Scientist: The target is a polymerase nucleotidyl transferase domain-containing protein from the PVC group.

Target sequence: MACEQAAAVYGESAMRLEELKKHTKRLCEEQHVRRLDLFGSRARHDARKGSDYDFVAEFEQLAPEEFGRYYFDLLHGLEDMLHAPVDLLTYEGIRKPALRENIERQRVKIYERQD

Starting minibinder: MDEEAFELLLELAEAFGLDPKDAKKSFKTNPDPFVSDFFGFFFQNFKDDDDVDDEERLEAIKKFTKLMRLVRKARKKQ

The two are predicted to dock like this:
Amino acid sequence: MACEQAAAVYGESAMRLEELKKHTKRLCEEQHVRRLDLFGSRARHDARKGSDYDFVAEFEQLAPEEFGRYYFDLLHGLEDMLHAPVDLLTYEGIRKPALRENIERQRVKIYERQD
Amino acid sequence: MDEEAFELLLELAEAFGLDPKDAKKSFKTNPDPFVSDFFGFFFQNFKDDDDVDDEERLEAIKKFTKLMRLVRKARKKQ
């Protein structure tokens, strides 16, 4: 329990969400992320034990090899932080209007770079 | 090396035009950087292509993600 306290910290409470945002801020800055949003069952607060976290990100403009590296470093960093499986989408990779609208409707902002 | 990881790699290589033998060789040599580079070029080539099926694109991303999870799990084992 004590060693897994970080996982409990990112629970459904407003305090736990704020701690999630703080921990992901550094990760997002290091991985050249412009925006990171949570969606899916974790954003709706109806996740079951062991459910994936669903994130969608927008990265800075990057060369392909840079993008691939930062994408998986973000994915891996989120999984390590949350101790749970993560599905990571990108806004550029979502073409279906219905999927994009659904994500926009339910998204919870985790990180947004200030320009 | 995990057989599931090789199966995913070969599916992706065939789908996106890499020679399966060359892909397998490069993957065995340096799996994490190879997968991340492969994903980066895949994404760049297909993110703006209006003729590519959205379901096919998203499924490929899911396969890349699963492949990288397997790569990292195998690395932690020894």
């Amino acid at each position: 329990m004590a060693c897994e306290q970080a996982a409990a910290v990112y629970g459904e409470s407003a305090m736990r969400l704020e701690e999630l945002k703080k921990h992901t801020k550094r990760l997002c800055e290091e991985q050249h992320v412009r925006r990171l949003d949570l969606f899916g069952s974790r954003a709706r607060h109806d996740a079951r034990k062991g459910s994936d976290y669903d994130f969608v990100a927008e990265f800075e403009q990057l060369a392909p090899e840079e993008f691939g590296r930062y994408y998986f470093d973000l994915l891996h960093g989120l999984e390590d932080m949350l101790h749970a499986p993560v599905d990571l989408l990108t806004y550029e990779g979502i073409r279906k209007p219905a999927l994009r609208e659904n994500i926009e409707r339910q998204r919870v902002k985790i990180y947004e770079r200030q320009d | 090396m995990d057989e599931e990881a090789f199966e995913l790699l070969l599916e992706l290589a065939e789908a996106f035009g890499l020679d399966p033998k060359d892909a397998k060789k490069s993957f065995k040599t340096n799996p994490d950087p190879f997968v991340s580079d492969f994903f980066g070029f895949f994404f760049q080539n297909f993110k703006d292509d209006d003729d590519v099926d959205d379901e096919e694109r998203l499924e490929a991303i899911k396969k890349f993600t699963k492949l990288m999870r397997l790569v990292r799990k195998a690395r932690k084992k020894q």

Colleague: Every structure and outcome here is a computed prediction, with nothing measured in a lab.

Scientist: True or false: leucine in place of the binder's Arg72 weakens binding.

Colleague: True, predicted binding falls sharply. Arg72 forms a salt bridge with target Asp73 and both hydrogen-bonds to and rests against target His76. Leucine can make neither polar contact, which may be why no reliable complex emerges. The starting design remains our reference, the best so far.

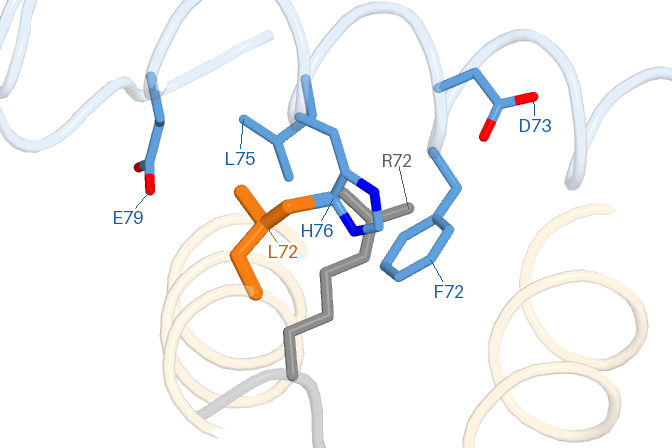
Leucine (orange) in place of Arg72 (gray), with target residues including Asp73 and His76 in blue. Here and below, any dashes link polar atoms that lie close in one sampled model; the text follows the consensus of the predictions, so the two can differ.

Scientist: Which way does affinity move with glutamate in place of both Ser36 and Asp54?

Colleague: Upward, in the prediction, so this becomes the reference. Glu36 settles against target Gly68 and Arg69, which serine only grazes, despite the like charge of target Asp73 nearby. Glu54 hydrogen-bonds to the target backbone at Arg95 as well as Lys96. Binder Arg72 trades Asp73 for target Asp80 and loses its His76 hydrogen bond. Longer reach may help, but neither edit can take sole credit.

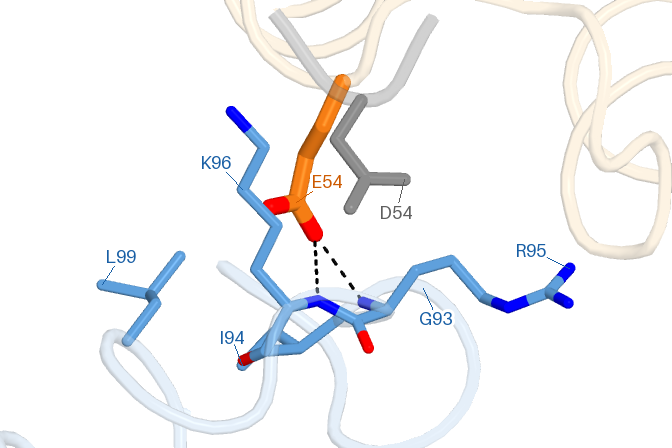
Glutamate in place of Asp54, with target Arg95 and Lys96.

Scientist: Could aspartate in place of Glu36, with isoleucine in place of binder Arg69, weaken the interaction?

Colleague: Yes, the predicted loss is large, with no dependable placement. Isoleucine cannot keep the salt bridge to target Glu79, and aspartate may fall short of target Gly68 and Arg69. Either could be responsible.

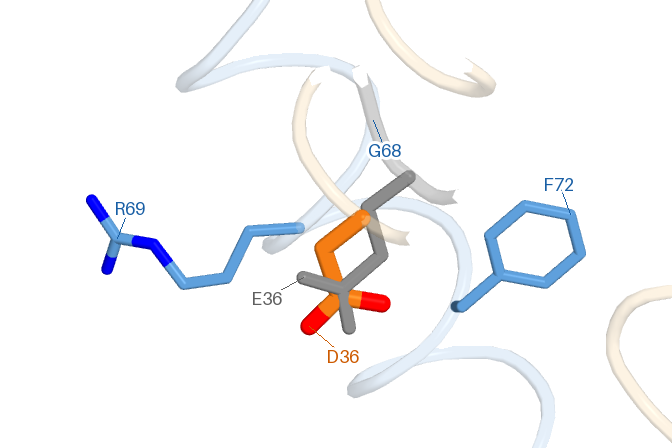
Aspartate in place of Glu36, overlaid on the reference pose, with target Gly68, Arg69 and Phe72.

Scientist: Does binding get worse or better with threonine in place of Ile61?

Colleague: Most likely neither, by the prediction. Ile61 only brushes target Tyr71 and Leu88, and threonine still brushes Tyr71, so little seems to be at stake. The reference keeps isoleucine.

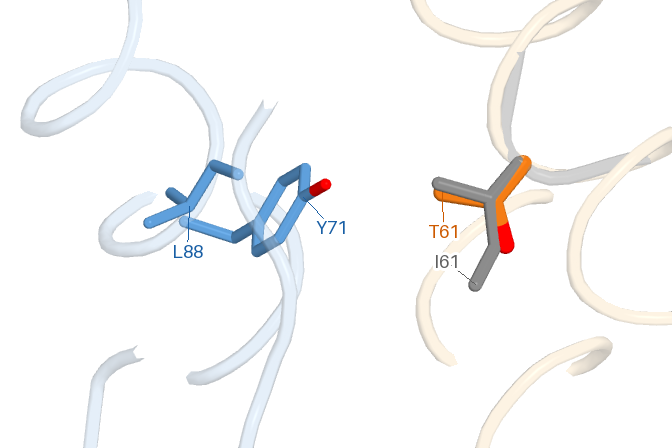
Threonine in place of Ile61, with target Tyr71 and Leu88.

Scientist: True or false: lysine in place of Asp49 makes a weaker binder.

Colleague: True, as modelled. This loop position gains a backbone hydrogen bond to target Arg95, and binder Arg72 regains its bond to target His76, so the contacts don't explain the drop. Perhaps a positive charge is unwelcome near Arg95.

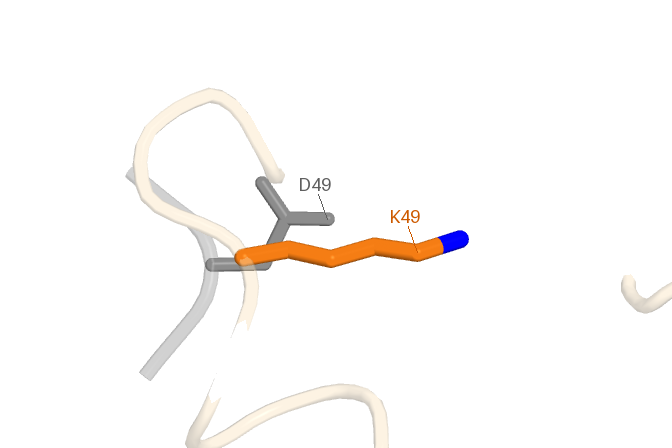
Lysine in place of Asp49, with no target residue close enough to draw.

Scientist: Where does affinity go with leucine in place of Phe43, glutamine in place of Glu54 and glutamate in place of Phe64?

Colleague: Steeply downward in the prediction, which finds no convincing pose. This step removes a ring lying against target Phe67, Glu92 and Gly93, neutralizes an acid beside target Arg95 and Lys96, and puts a charge near target Phe72. Their effects can't be separated.

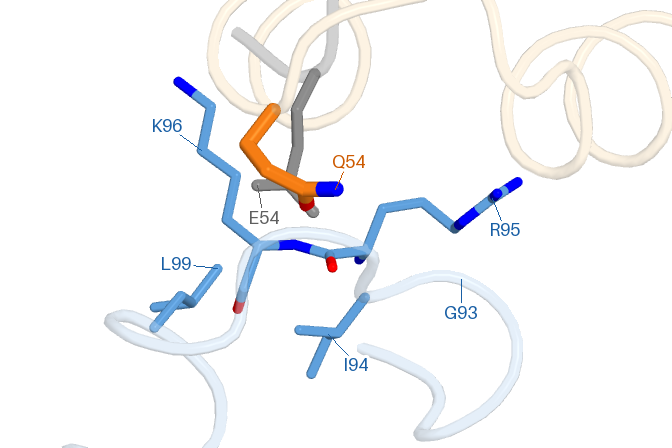
Glutamine in place of Glu54, overlaid on the reference pose, with target Arg95 and Lys96.

Scientist: Could lysine in place of Arg57, with alanine in place of Ile61, weaken the interaction?

Colleague: Yes, it is expected to weaken greatly, and the docking becomes uncertain. Arg57 hydrogen-bonds to the backbone of target Gly93, which lysine may not reach. Position 61 tolerates threonine, but the smaller alanine could leave a gap.

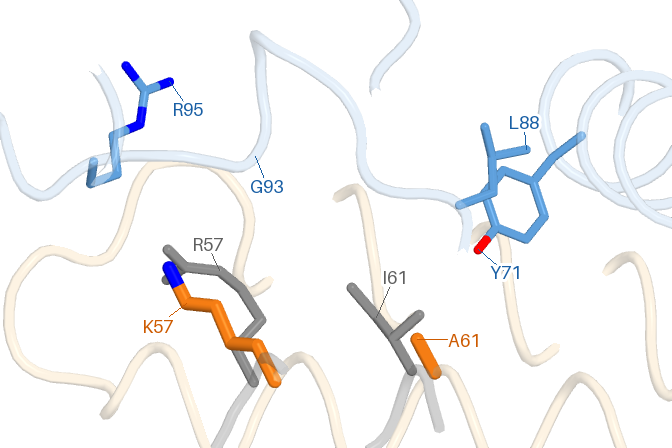
Lysine in place of Arg57 and alanine in place of Ile61, with target Tyr71, Leu88, Gly93 and Arg95.

Scientist: Is binding worse or better with isoleucine in place of Thr65?

Colleague: Better, the prediction says, and the edit joins the reference. Both residues lean on target Leu75, but a wholly nonpolar side chain plausibly suits that leucine better than one carrying a hydroxyl. The gain comes despite binder Lys47 losing its salt bridge with target Glu92.

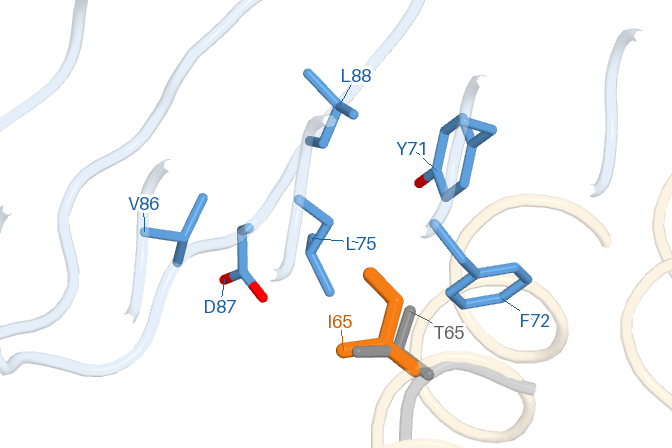
Isoleucine in place of Thr65, with target Tyr71, Phe72 and Leu75.

Scientist: True or false: tyrosine in place of Gly40 weakens binding.

Colleague: True, by a wide computed margin, with no trustworthy complex. Gly40 lightly touches target Pro64, Phe67 and Gly68. The binder's helix probably passes too close there to fit a bulky ring.

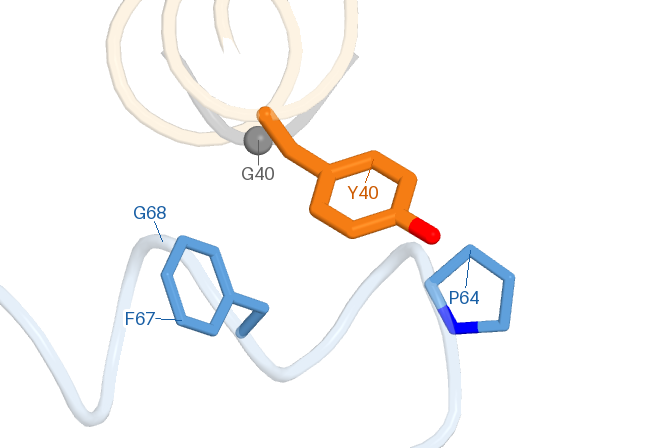
Tyrosine in place of Gly40, with target Pro64, Phe67 and Gly68.

Scientist: Which way does affinity move with glutamate in place of Gln44, methionine in place of Val52 and threonine in place of Ile61?

Colleague: Downward, as predicted. Position 44 still rests on target Pro64, the other two remain marginal, and binder Lys47 recovers its bridge to target Glu92. The contacts leave this loss unexplained.

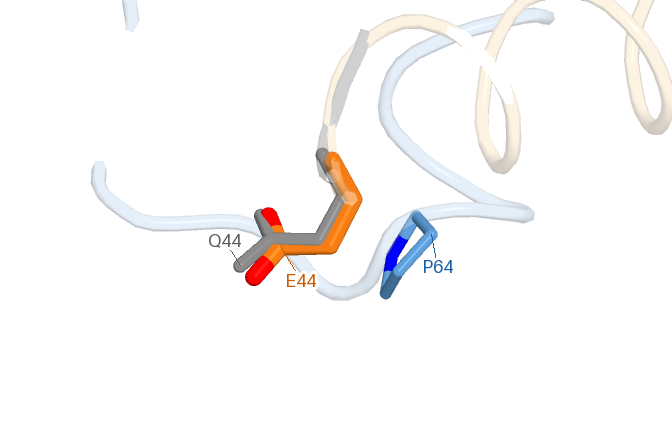
Glutamate in place of Gln44, with target Pro64.

Scientist: Could tyrosine in place of Lys47 weaken the interaction?

Colleague: Yes, modelled binding is much weaker. Lysine skims target Glu92 and Arg95, whereas tyrosine presses on target Gly93. Two hydrogen bonds disappear, from binder Asp49's backbone to Arg95 and from binder Arg57 to Gly93's backbone, suggesting that the ring disturbs its neighbours.

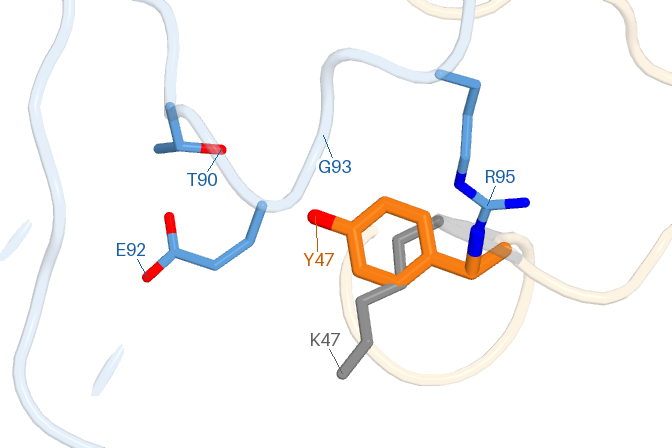
Tyrosine in place of Lys47, with target Glu92, Gly93 and Arg95.

Scientist: Is binding worse or better with tyrosine in place of Phe43, valine in place of Glu54 and leucine in place of Ile65?

Colleague: Far worse in the prediction, with no settled placement. Tyrosine adds a hydroxyl near target Phe67, valine's side chain cannot hydrogen-bond to target Arg95 or Lys96, and leucine changes the shape facing target Leu75. Any of these might contribute.

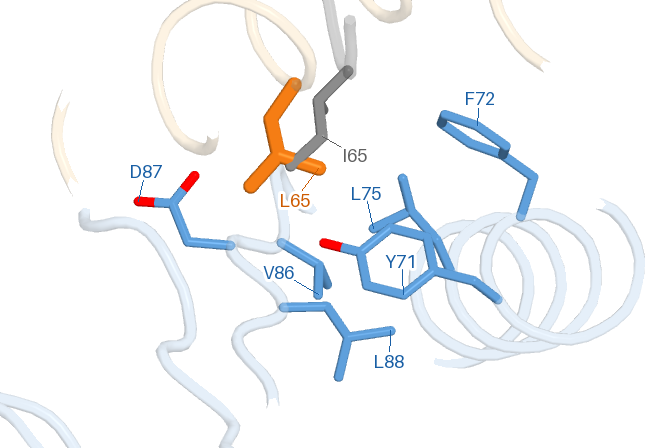
Leucine in place of Ile65, with target Tyr71, Phe72 and Leu75.

Scientist: True or false: serine in place of both Phe41 and Asp48, with proline in place of Ile65, weakens binding.

Colleague: True, the computed drop is large and the pose unreliable. Proline may distort the helix facing target Leu75, while the serines remove a ring from target Pro64 and an acid from near target Arg95. This step isolates none of them.

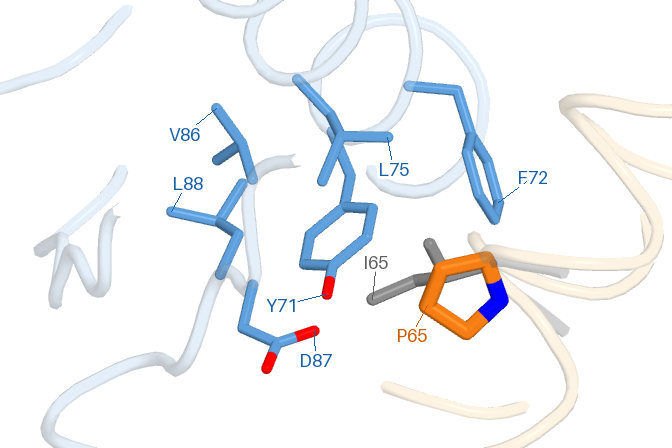
Proline in place of Ile65, overlaid on the reference pose, with target Tyr71, Phe72 and Leu75.

Scientist: Where does affinity go with methionine in place of Glu36, tyrosine in place of Phe39 and phenylalanine in place of Ile61?

Colleague: Far down, in a prediction that yields no credible complex. Phe39 nestles among target Phe67, Tyr71 and Phe72, where a hydroxyl may fit poorly. Added bulk at 61, or losing the acid beside target Arg69, could matter too.

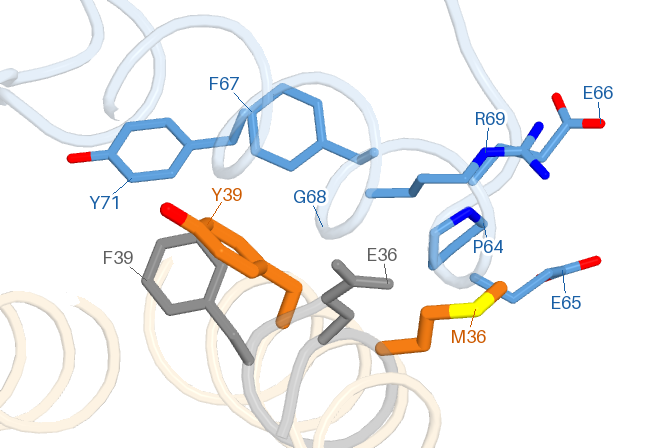
Tyrosine in place of Phe39 and methionine in place of Glu36, with target Phe67, Gly68, Arg69 and Tyr71.

Scientist: Could glutamate in place of both Phe43 and binder Arg69, with proline in place of Arg72, weaken the interaction?

Colleague: Yes, a severe loss is predicted, with the binder's position unresolved. Together the edits remove the ring against target Phe67 and the arginines paired with target Glu79 and Asp80. Charge repulsion and a kinked helix may add to the damage.

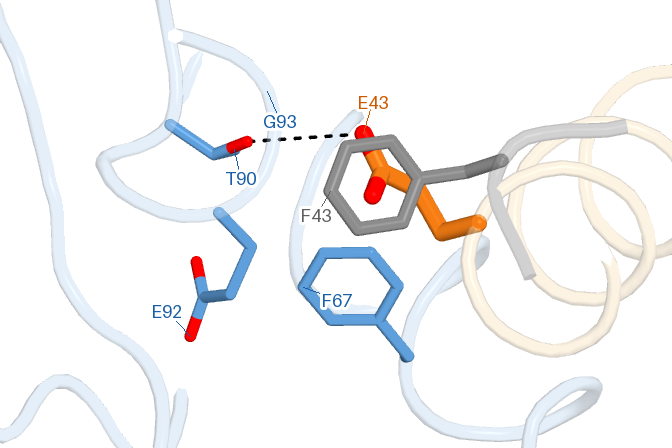
Glutamate in place of Phe43, with target Phe67, Thr90, Glu92 and Gly93.

Scientist: Does binding get worse or better with isoleucine in place of Phe64?

Colleague: Worse, as modelled. Either residue only grazes target Phe72, but binder Ile65 shifts from target Leu75 to Tyr71 and Phe72, and binder Val35 also meets Phe72. Phe64 may therefore help position its neighbours.

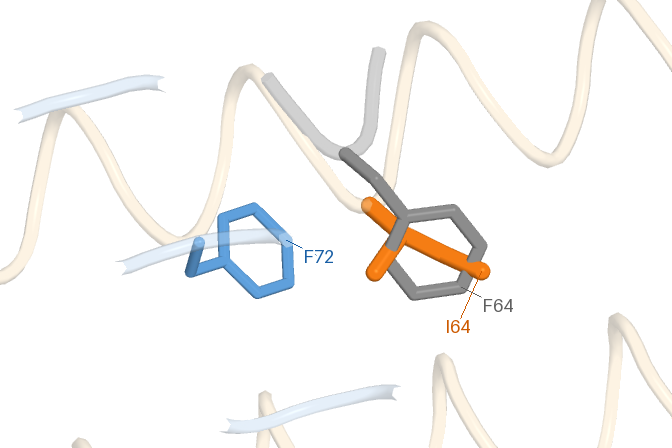
Isoleucine in place of Phe64, with target Phe72.

Scientist: True or false: glutamate in place of Asp50 makes a weaker binder.

Colleague: False; predicted binding barely shifts, and the reference stands. The salt bridge to target Arg95 fades to a glancing contact, so it appears dispensable, perhaps because other binder acids lie nearby.

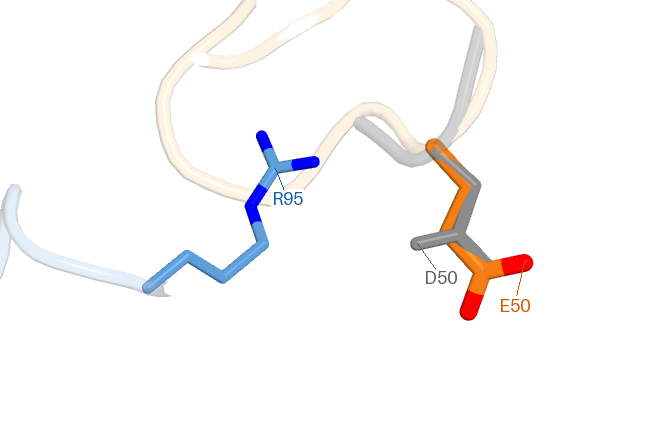
Glutamate in place of Asp50, with target Arg95.

Scientist: Which way does affinity move with aspartate in place of Glu54, isoleucine in place of Leu58 and alanine in place of Lys76?

Colleague: Upward, by the prediction, and all three enter the reference. Asp54 keeps the hydrogen bonds to the target backbone at Arg95 and Lys96 and adds packing against target Ile94 and Leu99. Ile58 sits against target Leu89, which leucine hardly reaches. Position 76 has no lasting target contact either way, and binder Asp49 loses its backbone bond to Arg95. Closer packing may explain the gain, though no edit is tested alone.

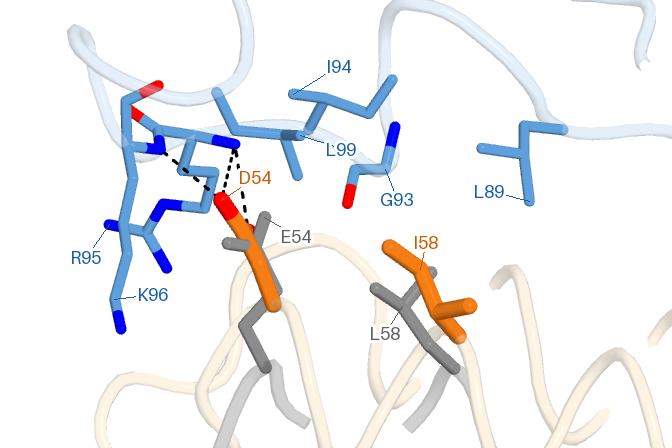
Aspartate in place of Glu54 and isoleucine in place of Leu58, with target Leu89, Ile94, Arg95, Lys96 and Leu99.

Scientist: Which design is best overall?

Colleague: This reference, which is predicted to bind far better than the start, with a confidently modelled interface. It carries Glu36, Ile58, Ile65 and Ala76, while position 54 is back to its original aspartate.

Final sequence: MDEEAFELLLELAEAFGLDPKDAKKSFKTNPDPFVEDFFGFFFQNFKDDDDVDDEERIEAIKKFIKLMRLVRKARAKQ

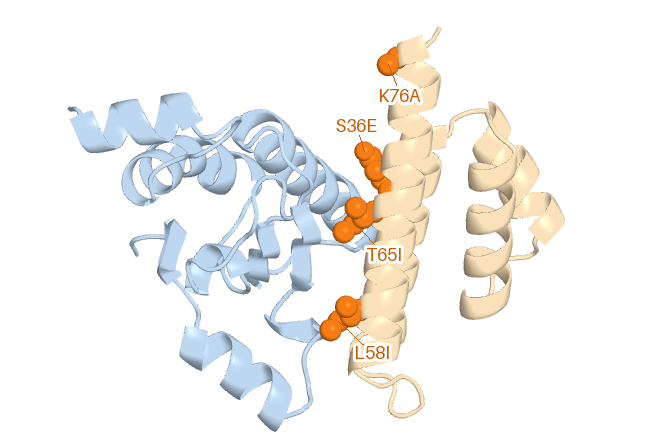
The final complex, with the target pale blue, the binder pale orange and side chains that differ from the start as orange spheres.

Scientist: What does this target want from a binder?

Colleague: The predictions favor a nonpolar centre: Phe39 and Phe43 against the target's aromatic patch around Phe67, Ile65 on target Leu75, Met68 on target Phe72 and His76, and Ile58 on target Leu89. Around it they favor matched charges, with binder Arg69 and Arg72 facing target Glu79 and Asp80, Glu36 beside target Arg69, and an acid at 54 and an acidic loop near target Arg95 and Lys96. Binder Arg57 adds a hydrogen bond to the backbone of target Gly93. Many of these preferences rest on contacts or grouped edits and remain tentative.

Single edits give the clearest predicted warnings: avoid tyrosine at binder positions 40 and 47, lysine at 49, isoleucine at 64 and leucine at 72. Positions 50 and 61 appear to tolerate modest changes.